# Designing a minibinder against a TetR C-terminal domain-containing protein

The target is a tetracycline repressor TetR C-terminal domain-containing protein from Mycobacteriaceae, possibly just one domain of it.

Target sequence: MTAPAIHYHLRGGDDLADRVVEAVAAHIDVRMDPDASWIDQYLELVLAMDRAFLAYPGAGLHALTSTGPSAAATRLTDTALDILRRAGLTEDVAVQTFTATYLMFVGWLATRSRAERDSIHPALAAAGATSLGRDGGQPLEEAMRRILITAQGETT

Starting binder sequence: SREVHLYPLRELEEAYEEVKAKFEAAIRGAGGADRRDLERRSRQNKRDFERMRAQILEQIRRA

The two are predicted to dock like this:
């Protein structure tokens, strides 16, 4: 291998971030109640990922927007798709639902503050977004549930 | 728990040693502007490592 080829493969901090994210994702503990609805199972997966990335500011966003091969990401994606398929969703609806919840989760990680930033974006606050978590739930969970209920209603 | 943070810490430390060794090998084979660029990037990589390690250690302290 020539020096230019070695140089191209050296990404520095991004290589380190990828390894940390893989380690975090590999140890996400998703315990699903087999008696729960598929919607509650899917939400538990999403909330487990949210808890894991809450501890590492920016790592989750990095993982979802900057990609190399990841066994942990593949495992979590396969878990999500298996839930949707066992729910009886058609393949098209399952892909659409996965895509919608993926994009929402990325937006959530991008806008949510860390321990030192507890504020929500002023536009979201003006729209009343802070009221979404008032009943002890997270705005993420409530919004995801709406997507999943819609997907359930589209099963024919 | 503190234990969920030990896995990312170990992986970070292992990744740093691997990347550092690759930088050192590339620097040995380079000269001129290429060598200077690699040396600058190696220093940045060390700073990134130290920042990330401090973040993980803080999570362990809080756990």
């Amino acid at each position: 291998m020539t020096a230019p080829a070695i140089h191209y493969h050296l990404r520095g901090g991004d290589d380190l971030a990828d390894r940390v994210v893989e380690a975090v994702a590999a140890h996400i503990d998703v315990r699903m109640d087999p008696d729960a609805s598929w919607i509650d199972q899917y939400l538990e997966l999403v909330l487990a990922m949210d808890r894991a990335f809450l501890a590492y500011p920016g790592a989750g966003l990095h993982a979802l927007t900057s990609t190399g091969p990841s066994a942990a990401a593949t495992r979590l994606t396969d878990t999500a798709l298996d839930i949707l398929r066992r729910a009886g969703l058609t393949e098209d609806v399952a892909v659409q639902t996965f895509t919608a919840t993926y994009l929402m989760f990325v937006g959530w990680l991008a806008t949510r503050s860390r321990a030192e930033r507890d504020s929500i974006h002023p536009a979201l606050a003006a729209a009343g977004a802070t009221s979404l978590g008032r009943d002890g739930g997270q705005p993420l969970e409530e919004a995801m549930r709406r997507i999943l209920i819609t997907a359930q209603g589209e099963t024919t | 728990s503190r234990e969920v943070h030990l896995y990312p810490l170990r992986e970070l430390e292992e990744a740093y040693e691997e990347v550092k060794a690759k930088f050192e090998a590339a620097i040995r084979g380079a000269g001129g502007a290429d060598r200077r660029d690699l040396e600058r990037r190696s220093r940045q990589n060390k700073r990134d490592f130290e920042r990330m390690r401090a973040q993980i250690l803080e999570q362990i302290r809080r756990a």

Every structure and outcome here is computed, so all statements about binding are predictions rather than measurements.

## Contacts with the target's loops and Leu16

Q: With the starting design as the baseline, what does H5M do, near the beginning of the binder's first helix?

A: It comes out behind in the prediction. Binder His5 lies against target Tyr56 and hydrogen-bonds to it, whereas methionine rests on target Ala55 instead. Binder Gln59 also loses its hydrogen bond to the Ala55 backbone. Methionine probably cannot replace the polar ring that engages Tyr56.

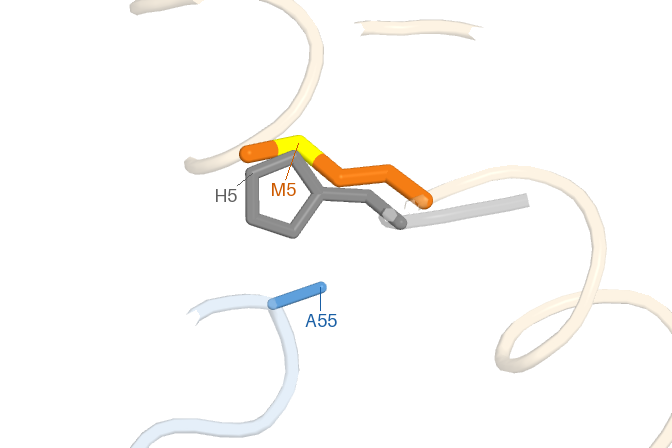
H5M beside target Ala55, with the old binder laid onto the new pose, the old side chain gray, the new one orange and target residues blue. Only one of the repeated predictions is pictured each time, with dashes for its possible hydrogen bonds; some don't hold up in repeat predictions, and the text doesn't count them.

Q: How does F23L fare, farther along that helix?

A: The prediction puts it level with the baseline, so Phe23 stays. The binder's phenylalanine only grazes target Gly12, while leucine settles against target Leu10. Either large hydrophobic side chain seems acceptable beside this loop.

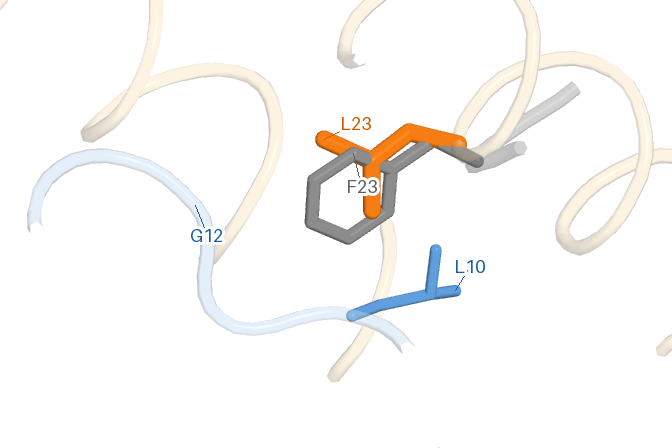
F23L with target Leu10 and Gly12.

Q: What follows from I56Q, in the binder's second helix?

A: This trial comes out far behind. Binder Ile56 leans on target Tyr56, but with glutamine the complex cannot be modelled reliably. A polar amide may be poorly accommodated where a hydrocarbon side chain meets the ring.

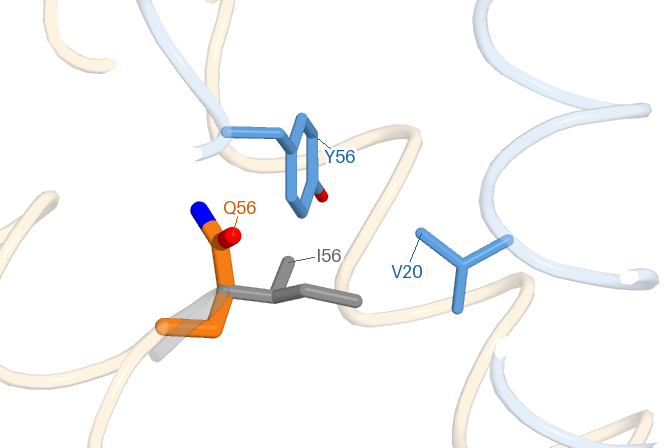
I56Q with target Val20 and Tyr56.

Q: What happens with L12I, which swaps a first-helix leucine for its isomer?

A: Isoleucine falls behind in the prediction. Binder Leu12 reaches target Leu16 and Val20, and Ile12 keeps only Leu16. The two are equally hydrophobic, so shape is the likely difference: isoleucine branches next to the backbone and fills the space differently.

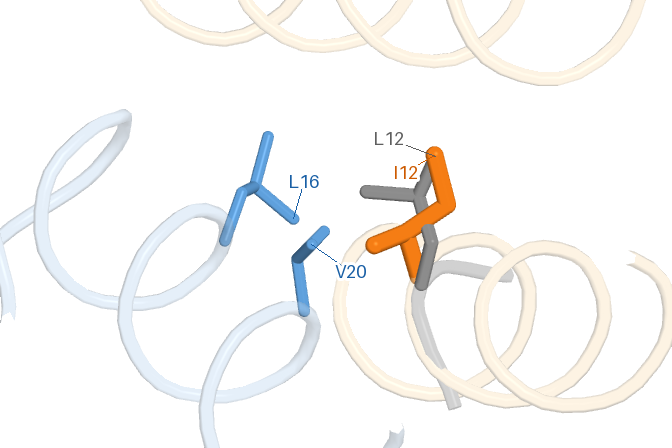
L12I with target Leu16 and Val20.

Q: How does Y16F+L38Q+R62E compare, with mutations in both helices?

A: It lands far behind the baseline. Binder Tyr16 only brushes target Leu16, and binder Leu38 and Arg62 make no consistent contact with the target, yet the variant has no dependable predicted placement. Those sparse contacts do not explain the drop, and no single mutation can be blamed.

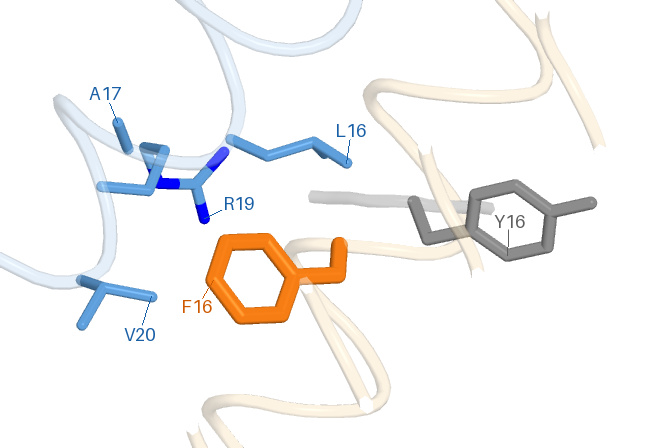
Y16F with target Leu16, Ala17, Arg19 and Val20, the variant laid onto the earlier design's pose.

## Around target Asp15 and Arg19

Q: What is the effect of E14I, which removes a charge from the first helix?

A: The two designs tie in the prediction, and Glu14 stays. Glutamate and isoleucine both sit at the fringe of target Arg19, so there is apparently little interaction to lose in this baseline.

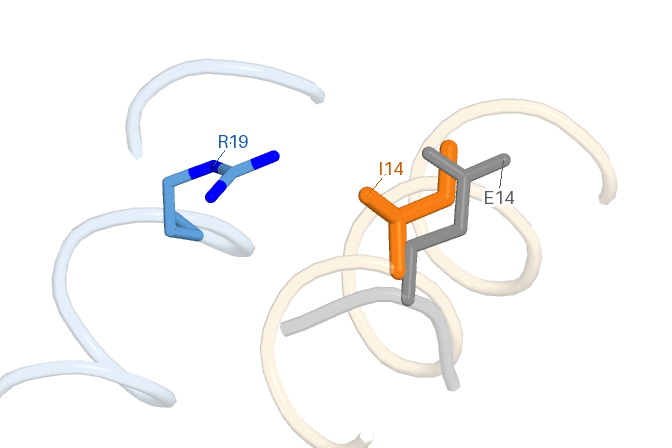
E14I with target Arg19.

Q: Where does V19T, also in the first helix, leave the design?

A: It comes out ahead and becomes the baseline. Binder Val19 presses against target Asp15, while threonine makes only light contact with Asp15 and Leu16. Binder Tyr7 also gains contact with target Ala23. Threonine is about valine's size, and its hydroxyl may be a better neighbor for a carboxylate, although no hydrogen bond appears.

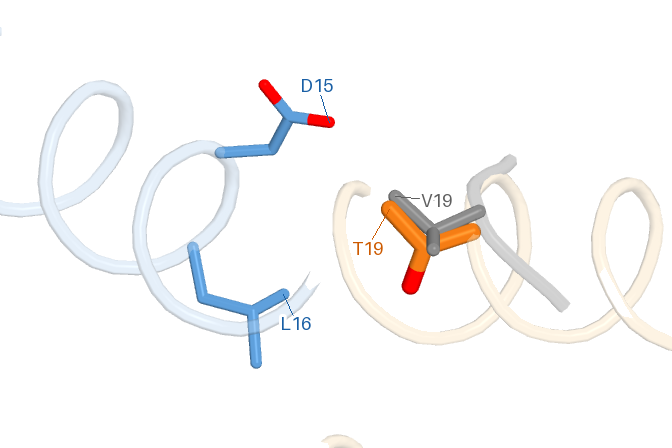
V19T with target Asp15 and Leu16.

Q: What about A15Y, one helical turn earlier?

A: Tyrosine puts the design far behind in the prediction. Binder Ala15 sits against target Arg19, and the variant finds no trustworthy arrangement on the target. A broad, rigid ring plausibly has too little room where a methyl group fits.

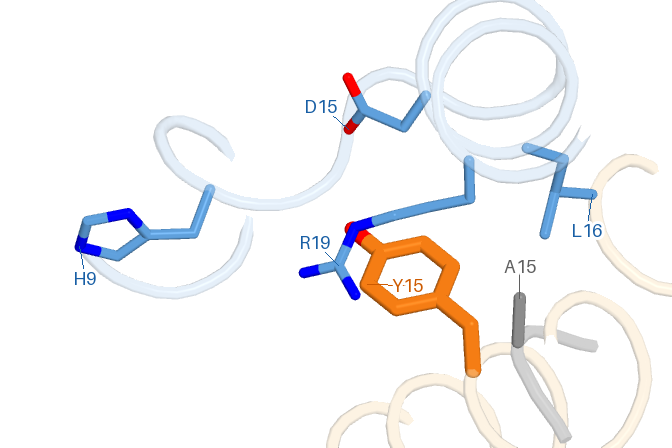
A15Y with target His9, Asp15, Leu16 and Arg19.

Q: How does E14R+Y16D+F23E do, with all its charge changes on the first helix?

A: The combination comes out far behind. In this baseline binder Glu14 forms a salt bridge with target Arg19, and arginine replaces that attraction with a nearby like charge. Binder Asp16 skims target Leu16 as tyrosine did, while binder Glu23 keeps target Leu10 but gives up Gly12. Binder Tyr7 and Pro8 also lose target Ala23, and binder Lys22 loses Leu10. Repulsion and poorer packing are both plausible causes, and this trial cannot separate them.

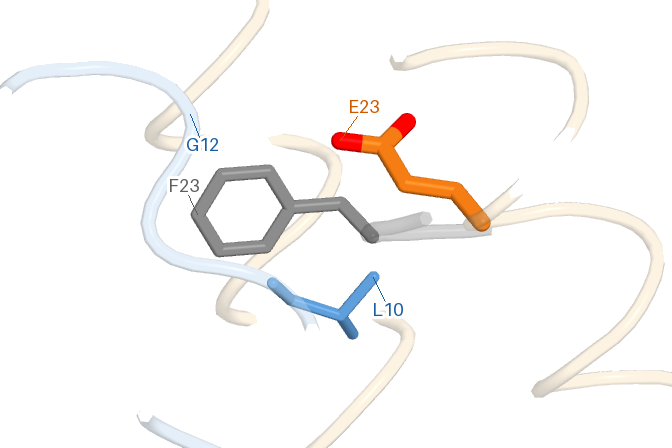
F23E with target Leu10 and Gly12.

## The target's Leu16 to His27 helix and Tyr56

Q: What does V4S do, near the binder's N-terminus?

A: The prediction is essentially unchanged, so Val4 remains. Valine has no lasting target contact in this baseline, and serine only brushes target Tyr56. The position appears too peripheral for this swap to matter.

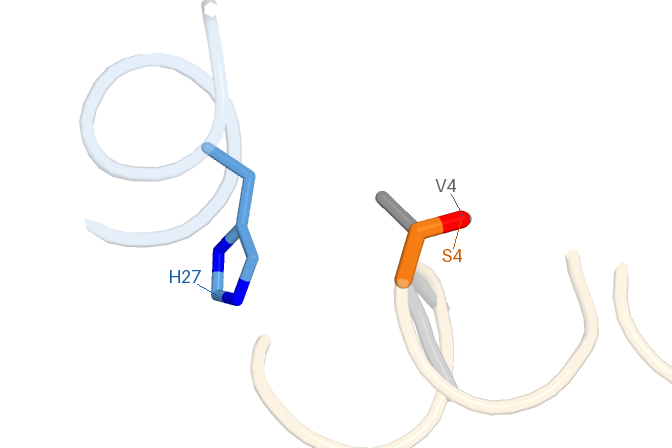
V4S with target His27.

Q: How does L12T compare, in the first helix?

A: Threonine comes out far behind. Binder Leu12 covers target Leu16 and Val20, whereas the variant yields no reliable model of the complex. Threonine branches early like isoleucine but is also smaller and polar, which may explain why it fares worse still at this hydrophobic patch.

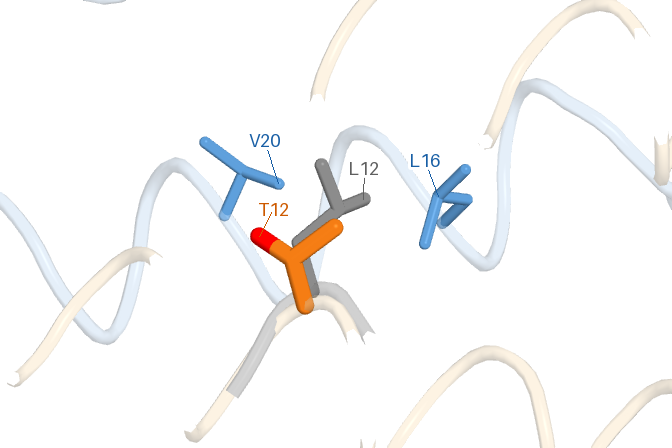
L12T with target Leu16 and Val20.

Q: What comes of P8V, a turn earlier in that helix?

A: The design moves ahead in the prediction, and Val8 is carried forward. In this baseline binder Pro8 touches target Ala23 and Val24; valine keeps both and also reaches target Tyr56. Binder Gln59 loses its hydrogen bond to the target's Ala55 backbone. Broader hydrophobic contact may outweigh that loss, and replacing proline also restores a backbone NH that could steady the helix.

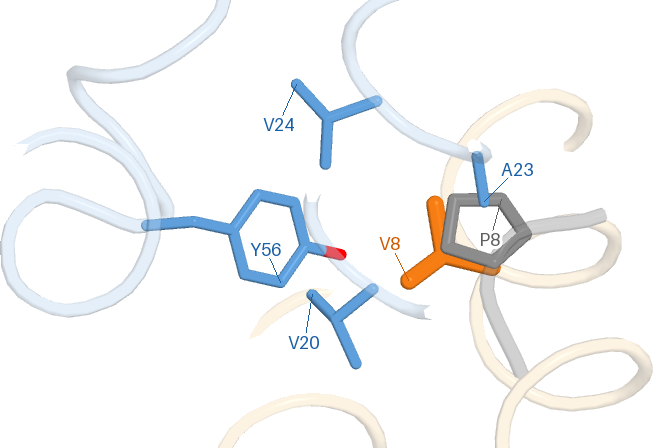
P8V with target Val20, Ala23, Val24 and Tyr56.

Q: What is the result of L12I+F23A+D34N, spread over both helices?

A: This variant finishes far behind the baseline. Binder Ile12 only skims target Leu16, Arg19 and Val20, where leucine sat firmly on Leu16 and Val20. Binder Ala23 retains just a trace of phenylalanine's contact with the target's Leu10 and Gly12 loop, and binder Asn34 loses aspartate's faint touch on target Ala3.

Elsewhere, binder Val8 lets go of target Val24, binder Leu38 leaves target His7, and binder Arg41 loses its hydrogen bond to the His7 backbone. New contacts from binder Lys22 to target His9 and from Arg41 to target Leu10 do not compensate. L12I probably contributes, having fallen behind alone, but each mutation's share is unknown.

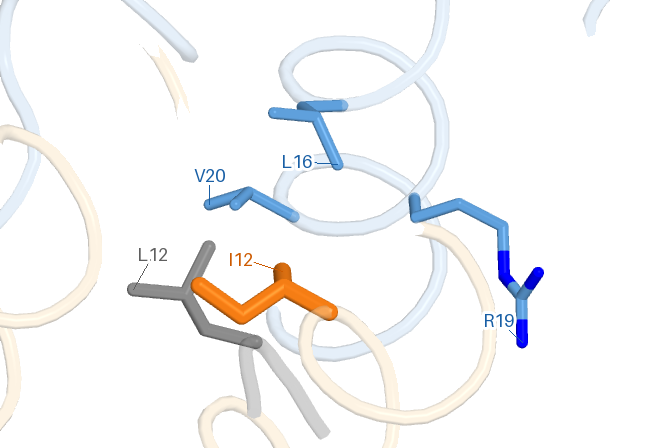
L12I with target Leu16, Arg19 and Val20.

Q: How does Y7D fare, early in the first helix?

A: It comes out even in the prediction and is not kept. Binder Tyr7 rests on target Ala23 and His27. Aspartate gives up Ala23 but stays against His27 and hydrogen-bonds to it, while binder Phe23 loses target Gly12. The polar gain seems roughly to balance the lost packing.

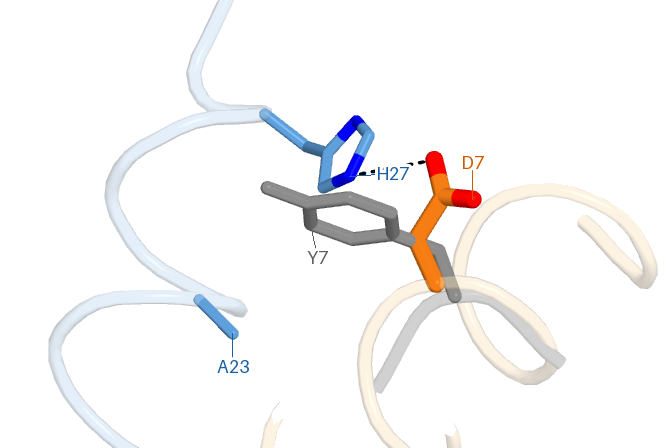
Y7D with target Ala23 and His27.

Q: What happens with Y7D+I56A+Q59N, which adds two second-helix mutations to that one?

A: Together they come out ahead and form the new baseline. Binder Asp7 again hydrogen-bonds to target His27. Binder Ala56 only grazes target Tyr56, which isoleucine leaned on. Binder Asn59 replaces glutamine's packing against target Ala55 and Tyr56 with hydrogen bonds to the Ala55 backbone and to Tyr56. Binder Glu3 gains contact with His27, and binder Gln55 with Tyr56. In exchange, binder Val8 loses target Ala23 and Val24, and binder Leu12 loses target Val20.

Y7D alone was neutral, which suggests that the second-helix pair matters, though neither member is isolated. Alanine may make room for the shorter amide at 59 to approach. Given the I56Q result, position 56 may tolerate a small nonpolar side chain more readily than a longer polar one.

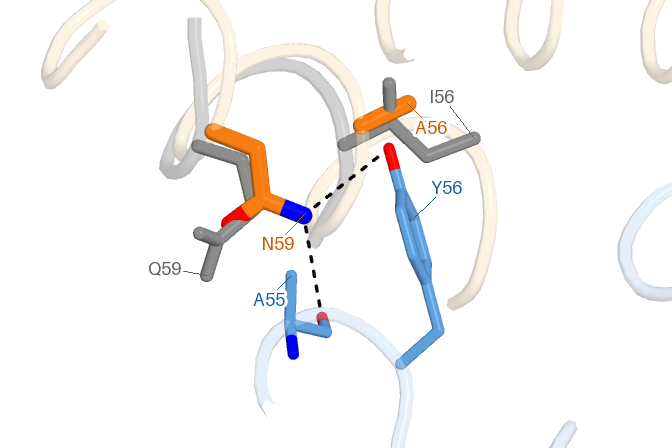
Q59N and I56A with target Ala55 and Tyr56.

## Charges near target Arg19 and the edge at Ala3

Q: What does A15K do, midway along the first helix?

A: Lysine draws level with alanine in the prediction, and Ala15 stays. Alanine touches target Arg19, while lysine extends across target Asp15, Leu16 and Arg19. Binder Glu14 and Glu18 lose their salt bridges to Arg19, binder Glu11 trades packing against target Ala23 for packing against Arg19, and binder Val4 gains target Val24. These changes appear to cancel. Unlike tyrosine, a slender, flexible chain can probably bend to fit here.

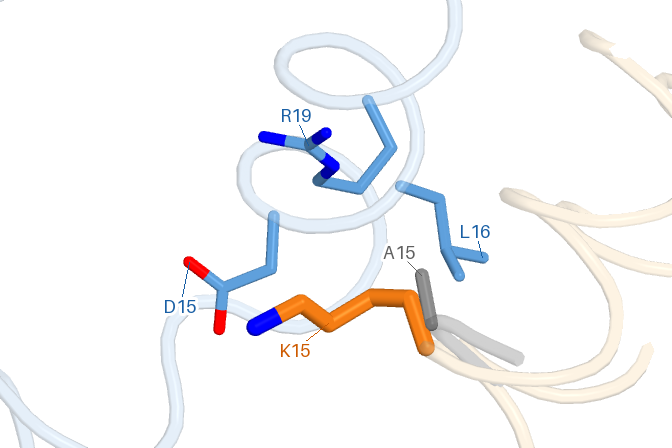
A15K with target Asp15, Leu16 and Arg19.

Q: How does D34V compare, near the start of the second helix?

A: It comes out neither ahead nor behind, leaving Asp34 in place. The binder's aspartate lies against target Ala3, and valine touches it more lightly. This edge contact seems to contribute little.

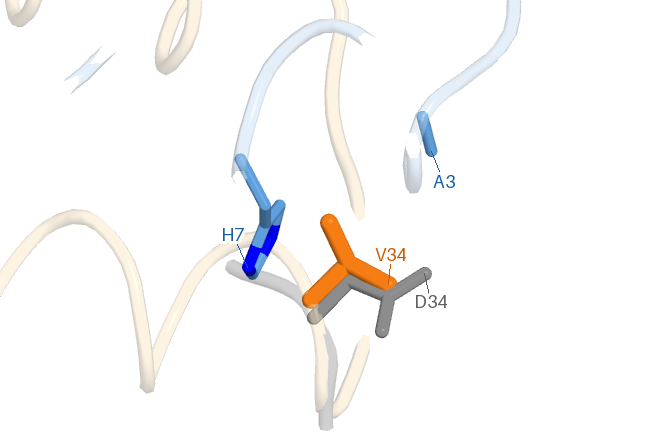
D34V with target Ala3 and His7.

Q: Where does E11K+E18V+F23L, all in the first helix, leave the design?

A: The prediction places it far behind, so the baseline stands. Binder Glu11 and Glu18 both form salt bridges with target Arg19. Lys11 keeps only the contact with target Ala23, Val18 makes no consistent target contact, and binder Glu14 loses its salt bridge too. Binder Leu23 holds target Leu10 but not Gly12. Binder Glu3 leaves target His27 and binder Arg41 loses a hydrogen bond to the Leu10 backbone, although binder Val8 regains Ala23.

Since F23L was neutral on an earlier baseline, stripping the acidic partners from Arg19 is the likelier cause, but neither charge mutation is tested alone.

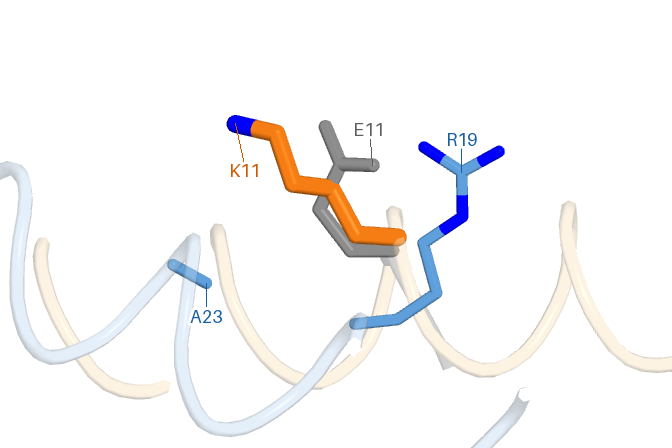
E11K with target Arg19 and Ala23.

## What this target wants

The best design carries Y7D+P8V+V19T+I56A+Q59N. It comes out far ahead of the starting design in the prediction, and its interface is modelled with confidence.

Final binder sequence: SREVHLDVLRELEEAYEETKAKFEAAIRGAGGADRRDLERRSRQNKRDFERMRAQALENIRRA

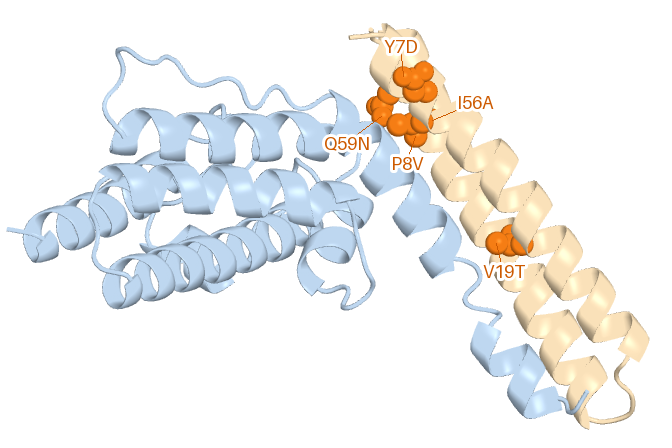
The whole final complex, with the target pale blue, the binder pale orange and side chains that differ from the start as orange spheres.

The predictions favor a hydrophobic center, with binder Leu12 on target Leu16, binder Val8 against target Val20 and Tyr56, and binder Met52, never varied, over target Leu16 and Ala17. Position 12 is particularly sensitive, preferring leucine to both isoleucine and threonine.

Around target Tyr56, they favor hydrogen-bonding side chains: binder His5 and Asn59 engage Tyr56 itself, and binder Gln55 and Asn59 reach the target's Ala55 backbone. Asn59 is supported only in combination with binder Ala56 and with binder Asp7, which bonds to target His27.

Target Arg19 appears to suit acidic neighbors, supplied by binder Glu11, Glu14 and Glu18, although not every salt bridge is essential. Nearby, binder position 15 accepts alanine or flexible lysine, and position 19 does better with threonine than valine beside target Asp15. Phenylalanine or leucine at binder 23 suits target Leu10, while binder 4 and 34 tolerate the single swaps tried.

The predictions argue against methionine at binder 5, early-branching side chains at 12, tyrosine at 15 and glutamine at 56. With less certainty, because the evidence comes from combined mutations, they also discourage replacing the glutamates at 11 and 14 with positive charges or putting a small or acidic residue at 23.